# Tuning a nanobody against a bacterial DUF1318 protein

An aspartate on a helix of the target, a bacterial DUF1318 domain-containing protein, sat cradled in hydrogen bonds from the starting nanobody's CDR2 loop. Binding was never measured; all structures and outcomes here were computed.

Target sequence: MHYRAHVALALAVSVYAVPVNAQTQEEQALSLLRASSAQSAIITFCGKHYAIDGTTALRISQTARDVATKVLGQEQANAAFKDELARRYAEVKEVGEQQWCADQREALSEGEVRIFKD

Starting nanobody: EVQVVESGGGLVQPGGSLRLSCAASGFTGSFRFYSLGWYRQAPGNQHERVAIILFRGTTFYPDSVKGRFTISRDNAKNTGYLQMNSLKSEDTAVYYCAADSYSRAQSTYWGQGTQVTVSS

In silico complex, binder last:
């Protein structure tokens, strides 16, 4: 599967980069909402396990949602965000907070934006 | 080893219907946490996503198939489906199922594809 990605220059770089480099704008918007939902869950669950820059995480999350909303429209972007957030909450319940947060910290270690301090 | 296998392709007349299946196996964890997508590629063209279904059933379709294609899943059977109605000659392509895991290293698992040919 090979597309040339049309990557917006938005500051909200997806922490969960798609393995395939080619994407449509709609796929990019869904990827941003996937990352935004993860950031929201990190703020909710991970502060007692790690030092979290909550202000930066919220700002990046909102920027990602704003970009995705321009592509998908408000109703669809909100629906997708809520769906992805529900998945994150279910993952935390199944895996446990400590392990889930460690997995997110490891995934973010390769990104340009640091939500986890230290 | 995670595997995804498509089936249900074939030759159909314009206006006809097909139902594709995407059987998944070899997981660690639960199939319900995977998002599923259907993609298609005609020879010499770039691939196109034609459907995606998220954890709670939120779906997205491009305008080219909206109203004609429906993605669904049966998590008990580890299977996704694409119902294709009102097929047109431009729907002719190899159709691929993709399953994305977000609970680990964010891996995407692709099948080998199933041919759909719409011809009179």
């Amino acid at each position: 599967m090979h597309y040339r990605a049309h990557v917006a220059l938005a500051l909200a770089v997806s922490v969960y980069a798609v393995p395939v480099n080619a994407q449509t704008q709609e796929e990019q918007a869904l990827s941003l909402l996937r990352a935004s939902s993860a950031q929201s869950a990190i703020i909710t669950f991970c502060g007692k396990h790690y030092a979290i820059d909550g202000t930066t995480a919220l700002r990046i999350s909102q920027t990602a949602r704003d970009v995705a909303t321009k592509v998908l429209g408000q109703e669809q972007a909100n629906a997708a965000f809520k769906d992805e957030l529900a998945r994150r909450y279910a993952e935390v319940k199944e895996v446990g907070e400590q392990q889930w947060c460690a997995d997110q910290r490891e995934a973010l270690s390769e990104g340009e934006v640091r939500i986890f301090k230290d | 080893e995670v595997q995804v296998v498509e089936s249900g392709g074939g030759l159909v007349q314009p206006g006809g219907s097909l139902r594709l299946s995407c059987a998944a196996s070899g997981f660690t964890g639960s199939f319900r946490f995977y998002s599923l997508g259907w993609y298609r590629q005609a020879p010499g063209n770039q691939h196109e996503r034609v459907a995606i279904i998220l954890f709670r059933g939120t779906t997205f379709y491009p305008d080219s198939v909206k109203g004609r294609f429906t993605i669904s899943r049966d998590n008990a059977k580890n299977t996704g489906y694409l119902q294709m109605n009102s097929l047109k000659s431009e729907d002719t392509a190899v159709y691929y199922c993709a399953a994305d895991s977000y609970s680990r290293a964010q891996s995407t698992y692709w099948g080998q594809g199933t041919q759909v040919t719409v011809s009179s």

Numbering is sequential along each chain, not by an antibody scheme. Each mutant was made from and compared with the baseline, the best design so far.

## 1. Gln106 to Leu, Thr108 to Val

Neither CDR3 residue had a steady partner on the target. The predicted effect on binding was unfavorable. No reliable pose emerged, and the original contacts offered no explanation.

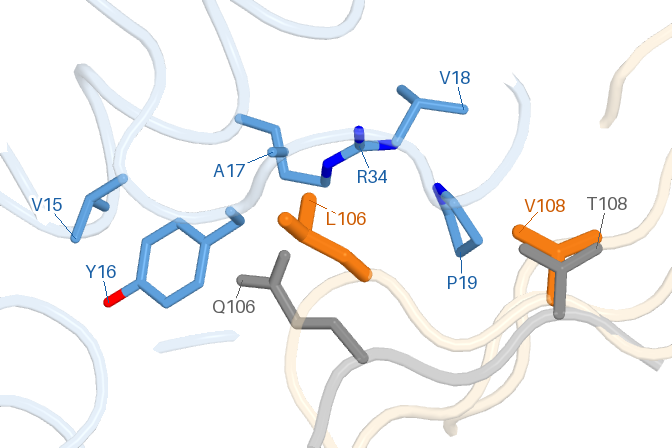
Gln106 to Leu and Thr108 to Val overlaid on the earlier pose, with old side chains gray, new ones orange and target residues, including Pro19 and Arg34, blue. Only one of the repeated predictions is pictured each time, with dashes for its possible hydrogen bonds; only those that persist from model to model count as bonds in the text.

## 2. Phe55 to Lys, Tyr102 to Asp, Gln106 to Trp

In CDR2, Phe55 lay against target Ala86, Arg87 and Ala90. In CDR3, Tyr102 touched target Arg34 and Arg87, while Gln106 was free. The combination was modelled as unfavorable for binding. The nanobody could not be placed confidently; lysine beside target Arg87 may have replaced packing with repulsion.

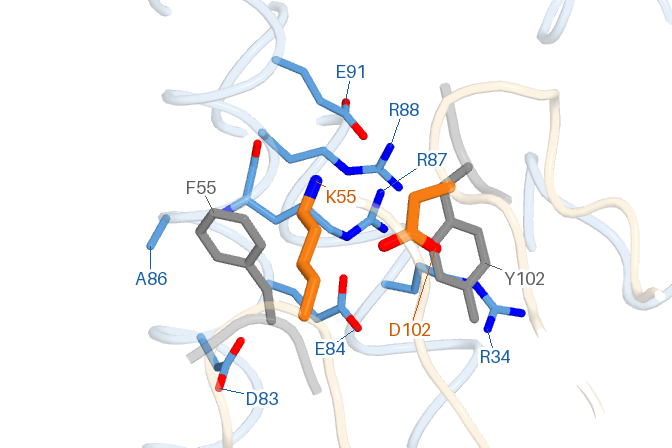
Tyr102 to Asp and Phe55 to Lys overlaid on the earlier pose, near target Arg34 and Arg87.

## 3. Thr108 to Val

Binder Thr108 made no lasting contact. Introducing valine left predicted binding about the same, and it was not kept. The pose shifted, but valine found no partner either. This implicated Leu106, alone or in combination, in the first mutant's decline.

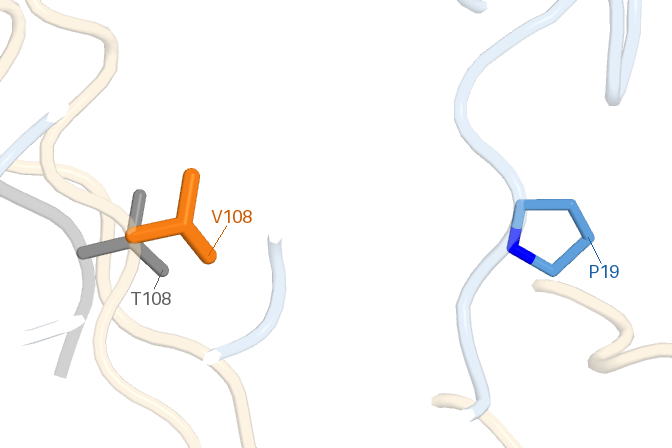
Thr108 to Val, with target Pro19.

## 4. Phe33 to Asn, Phe60 to Ile, Tyr102 to Asp

CDR1's Phe33 covered target Ala90, Glu91 and Glu94, and CDR2's Phe60 nestled among target Glu26, Leu30, Leu72, Gln76 and Ala80. Binder Tyr102 hydrogen-bonded to target Arg34. All told, the mutant was predicted to bind far more weakly. Its placement was uncertain, plausibly because removing these aromatic rings sacrificed too much packing.

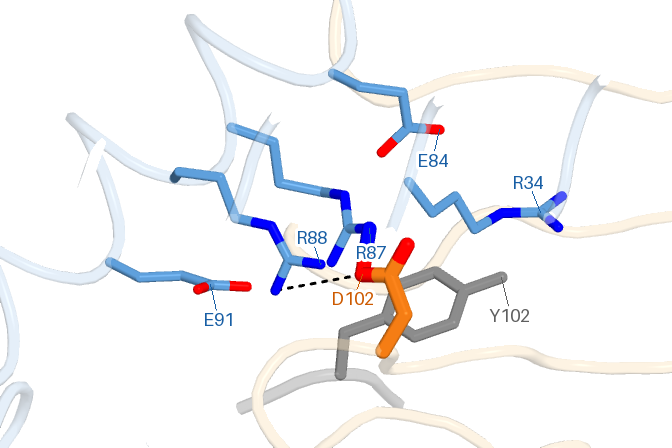
Tyr102 to Asp, with target Arg34, Glu84 and Arg87.

## 5. Gly29 to Arg

Gly29, in CDR1, had no steady contact. The computed effect on binding was strongly favorable, and this mutant became the baseline. In a shifted pose, arginine only grazed target Glu91 and Val95. Such light contact hardly explained the gain; attraction to the acidic surface or a less flexible loop may have contributed.

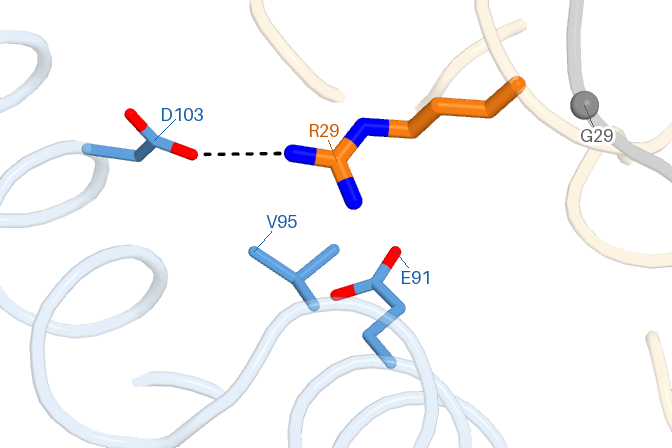
Gly29 to Arg, with target Glu91 and Val95.

## 6. Ile52 to Phe, Phe55 to Asn, Phe60 to Lys

In CDR2, Ile52 and Phe60 both touched target Leu30, while Phe55 rested around target Arg87. These mutations were predicted to be highly unfavorable for binding. No dependable pose resulted. Extra bulk and charge near target Leu30, or loss of the Phe55 ring, could have disrupted nonpolar packing.

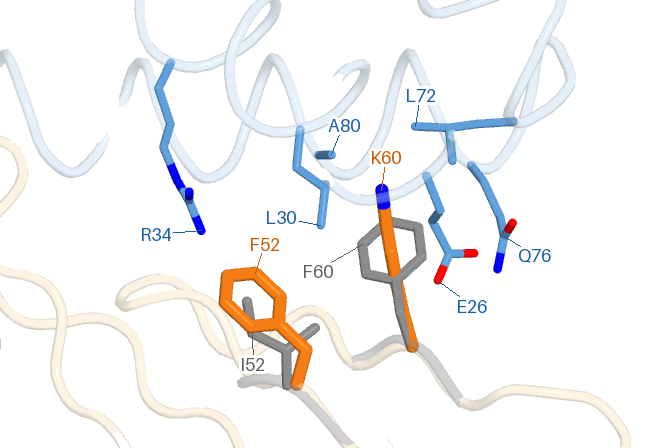
Phe60 to Lys and Ile52 to Phe overlaid on the earlier pose, near target Leu30 and Leu72.

## 7. Arg56 to Lys, Thr108 to Val

CDR2's Arg56 touched target Asp83 and Ala86, with a backbone hydrogen bond to the aspartate; binder Thr108 had no partner. Introducing both mutations raised predicted binding, and both were kept.

Lysine preserved those contacts and valine remained free, but the pose shifted and binder Arg29 gained a salt bridge to target Glu91. Valine's earlier neutrality hinted that lysine mattered more, although the baseline had since changed.

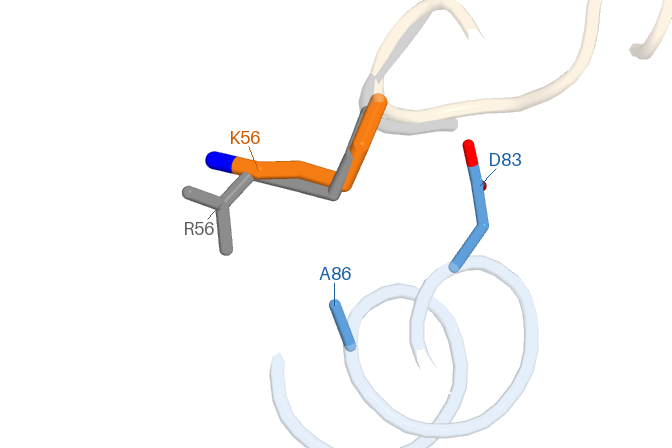
Arg56 to Lys, with target Asp83 and Ala86.

## 8. Ser107 to Ile

Ser107, in CDR3, did not engage the target. Overall, the mutant was expected to bind more weakly. Isoleucine made no steady contact either, but the pose moved and binder Tyr102 lost its hold on target Arg34. New salt bridges from binder Asp100 and Arg104 to target Arg34 and Glu106, respectively, apparently did not compensate.

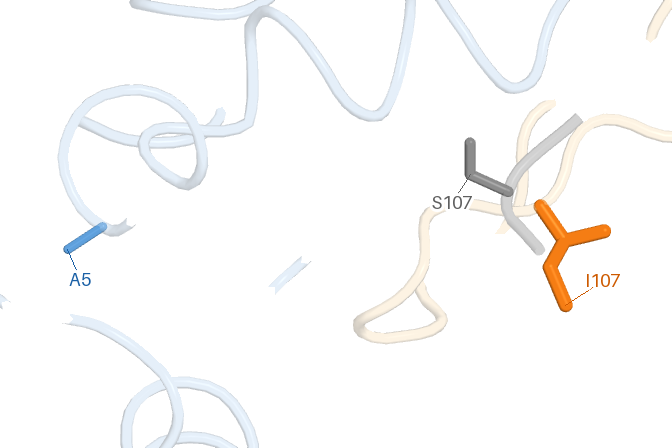
Ser107 to Ile, with target Ala5.

## 9. Phe33 to Leu, Asp100 to Glu, Ser101 to Tyr

Binder Phe33 lay over target Ala90, Glu91 and Glu94, whereas CDR3's Asp100 and Ser101 lacked steady partners. The predicted effect was favorable, and all three mutations entered the baseline.

The longer Glu100 formed a salt bridge with target Arg34, and Tyr101 hydrogen-bonded to target Glu91. Leu33 released target Glu94, which binder Arg29 and Ser30 now engaged, though Arg29 lost its salt bridge. Longer reach in CDR3 and more room in CDR1 may both have helped.

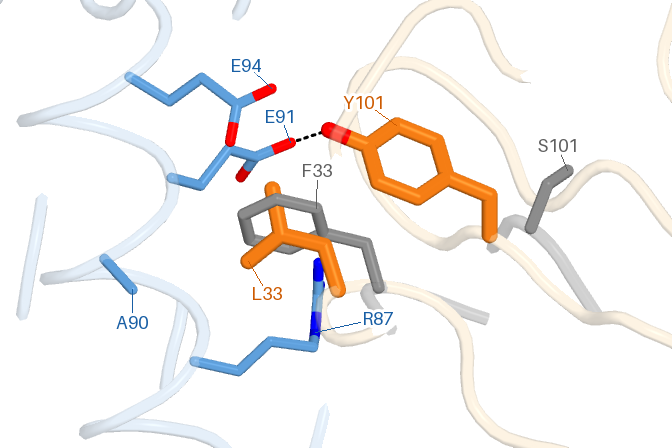
Phe33 to Leu and Ser101 to Tyr, with target Ala90, Glu91 and Glu94.

## 10. Ser30 to Val, Ser35 to Arg, Phe60 to Leu

CDR1's Ser30 and Ser35 hydrogen-bonded to target Glu94 and Arg34, respectively, and binder Phe60 reached target Leu72 and Ala80. The set was modelled as very unfavorable for binding.

Val30 lost the hydrogen bonds, and Leu60 touched only target Leu30 and Gln76. Arg35 paired with target Glu27 but brought positive charge close to target Arg34. Any of these changes could have hurt.

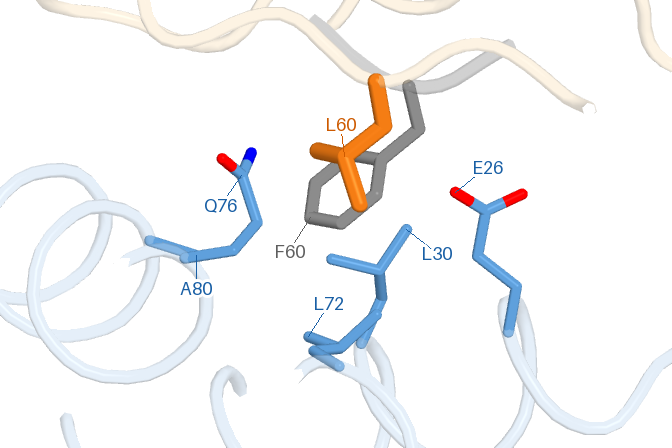
Phe60 to Leu, with target Leu30, Leu72 and Gln76.

## 11. Phe55 to Leu, Thr58 to Lys

Both CDR2 residues made backbone hydrogen bonds to target Asp83, which the Thr58 hydroxyl also bonded. Introducing the pair sharply lowered predicted binding. No clear pose remained. Lysine probably could not reproduce threonine's close fit despite its complementary charge, and leucine offered less packing surface.

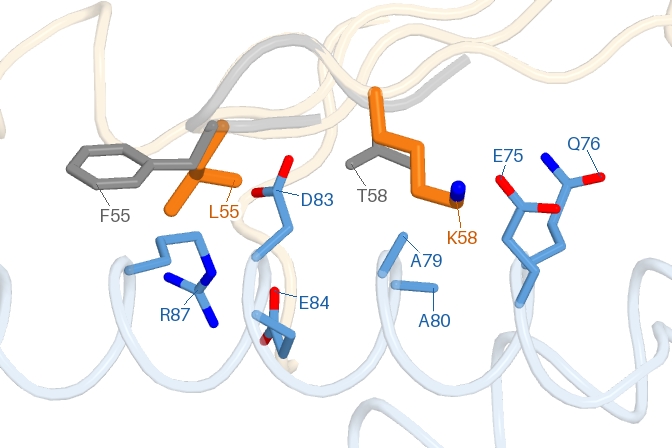
Phe55 to Leu and Thr58 to Lys overlaid on the earlier pose, near target Asp83 and Arg87.

## 12. Leu33 to Phe, Lys56 to Arg

Binder Leu33 touched target Ala90 and Glu91, and Lys56 met target Asp83 and Ala86. Altogether, this double reversion was predicted to bind more weakly. Arg56 kept the same contacts. Phe33 regained target Glu94 while binder Arg29 and Ser30 lost contacts there, suggesting that the ring competed with its neighbors.

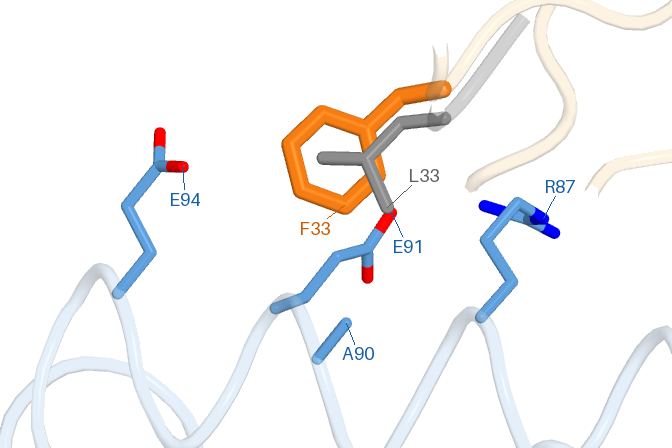
Leu33 to Phe, with target Ala90, Glu91 and Glu94.

## 13. Gly57 to Asn, Ser103 to Asp

CDR2's Gly57 made a backbone hydrogen bond to target Asp83, and CDR3's Ser103 bonded to target Glu91. The computed effect was essentially null, so the baseline stood. Asn57 retained its bond, which needed no particular side chain. The new aspartate formed a backbone hydrogen bond with target Arg88, perhaps offsetting losses that included binder Glu100's salt bridge.

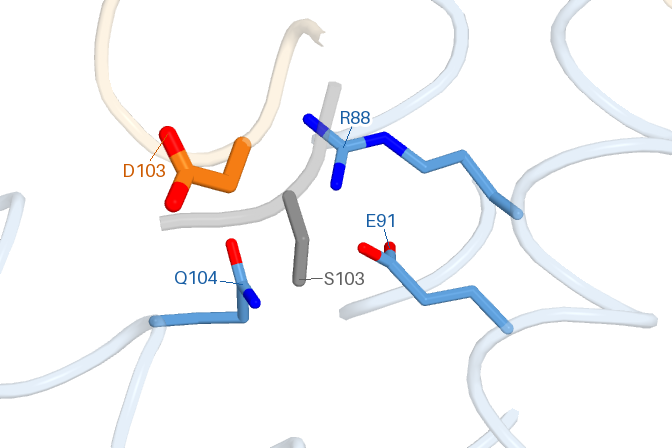
Ser103 to Asp, with target Arg88 and Glu91.

## 14. Tyr102 to Leu, Ala105 to Ser, Gln106 to Arg

In CDR3, Tyr102 leaned on target Arg34 and Arg88, Ala105 was free, and Gln106 brushed target Arg34. The mutations were predicted to be neutral for binding and were not kept. Leu102 retained contact with target Arg34 and backbone bonds to Arg87 and Arg88, while binder Arg106 reached target Pro19. The ring therefore seemed dispensable in this combination.

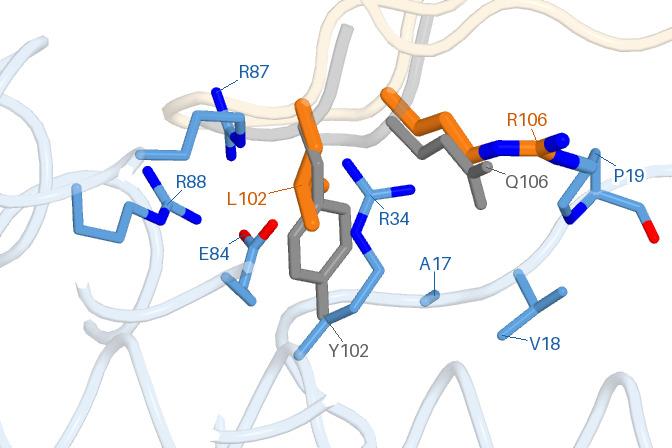
Tyr102 to Leu and Gln106 to Arg, with target Pro19, Arg34 and Arg88.

## 15. Leu33 to Ser, Lys56 to Arg, Val108 to Thr

Binder Leu33 covered target Ala90 and Glu91, Lys56 adjoined target Asp83 and Ala86, and Val108 had no partner. Introducing these mutations lowered predicted binding. Ser33 merely skimmed target Arg87, and binder Ser30 lost its bonds to target Glu94. Contacts at binder positions 56 and 108 were unchanged. Serine may have been too small, though Arg56 also appeared in the weaker twelfth mutant.

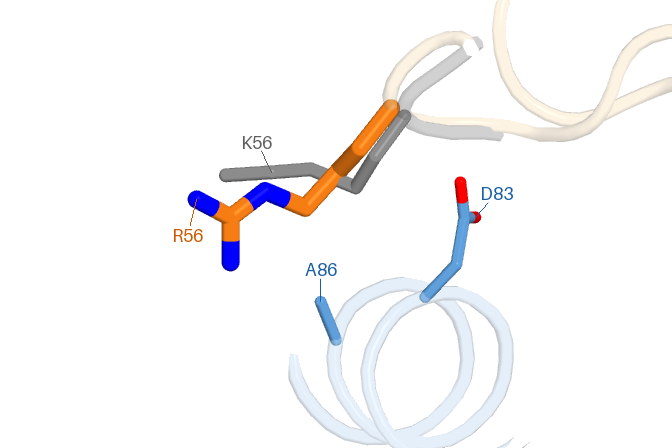
Lys56 to Arg, with target Asp83 and Ala86.

## 16. Ser35 to Asn, Phe55 to Asn, Gly57 to Asp

Binder Ser35 hydrogen-bonded to target Arg34, while Phe55 and Gly57 helped enclose target Asp83. In sum, the mutant was expected to bind far more weakly. Its pose was unresolved. Likely causes included an acid placed beside target Asp83 and the loss of aromatic packing.

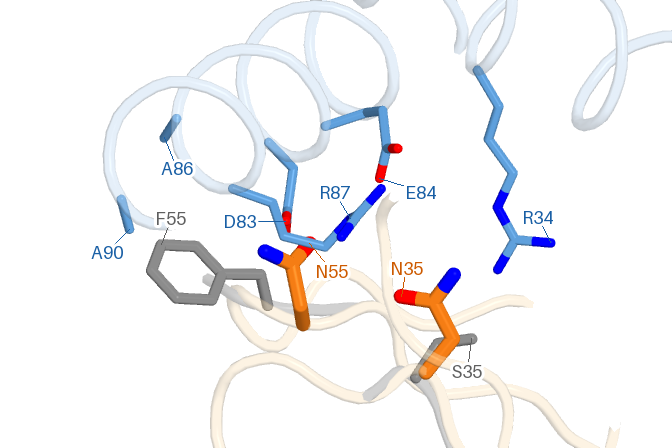
Phe55 to Asn and Ser35 to Asn overlaid on the earlier pose, near target Arg34, Asp83 and Arg87.

## What the target wanted

The ninth mutant was the best design, with a confidently modelled interface and far better predicted binding than the start. It carried Gly29 to Arg, Phe33 to Leu, Arg56 to Lys, Asp100 to Glu, Ser101 to Tyr and Thr108 to Val.

Final nanobody: EVQVVESGGGLVQPGGSLRLSCAASGFTRSFRLYSLGWYRQAPGNQHERVAIILFKGTTFYPDSVKGRFTISRDNAKNTGYLQMNSLKSEDTAVYYCAAEYYSRAQSVYWGQGTQVTVSS

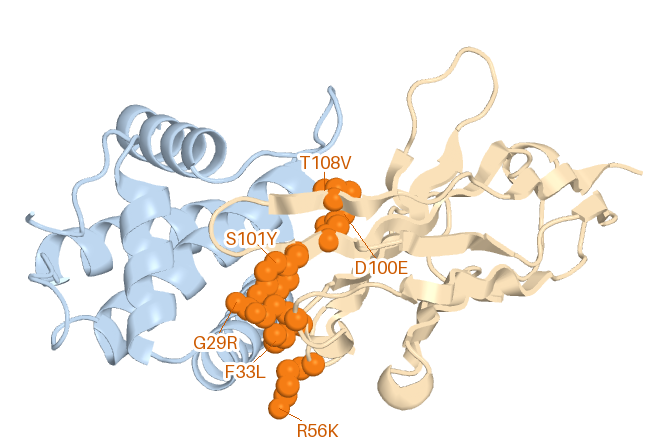
The final complex, with the target pale blue, the binder pale orange and side chains that differ from the start as orange spheres.

The predictions favored a CDR2 that held target Asp83 through the backbone of residues 55 to 58 and the Thr58 hydroxyl, with Phe55 and Phe60 packing on either side. Every mutant lacking either ring fared worse, although always alongside other mutations.

Facing target Glu91 and Glu94, they favored arginine at binder position 29, the only gain traced to a single mutation, with a small hydrogen-bonding residue at 30 and leucine at 33. Lys56, Glu100 and Tyr101 were favored within combinations, the latter two reaching target Arg34 and Glu91. Binder position 102 accepted tyrosine or leucine.

The predictions argued against isoleucine at binder position 107 and, less certainly, against lysine at 55, 58 or 60, aspartate at 57 or 102, and arginine at 35 beside target Arg34.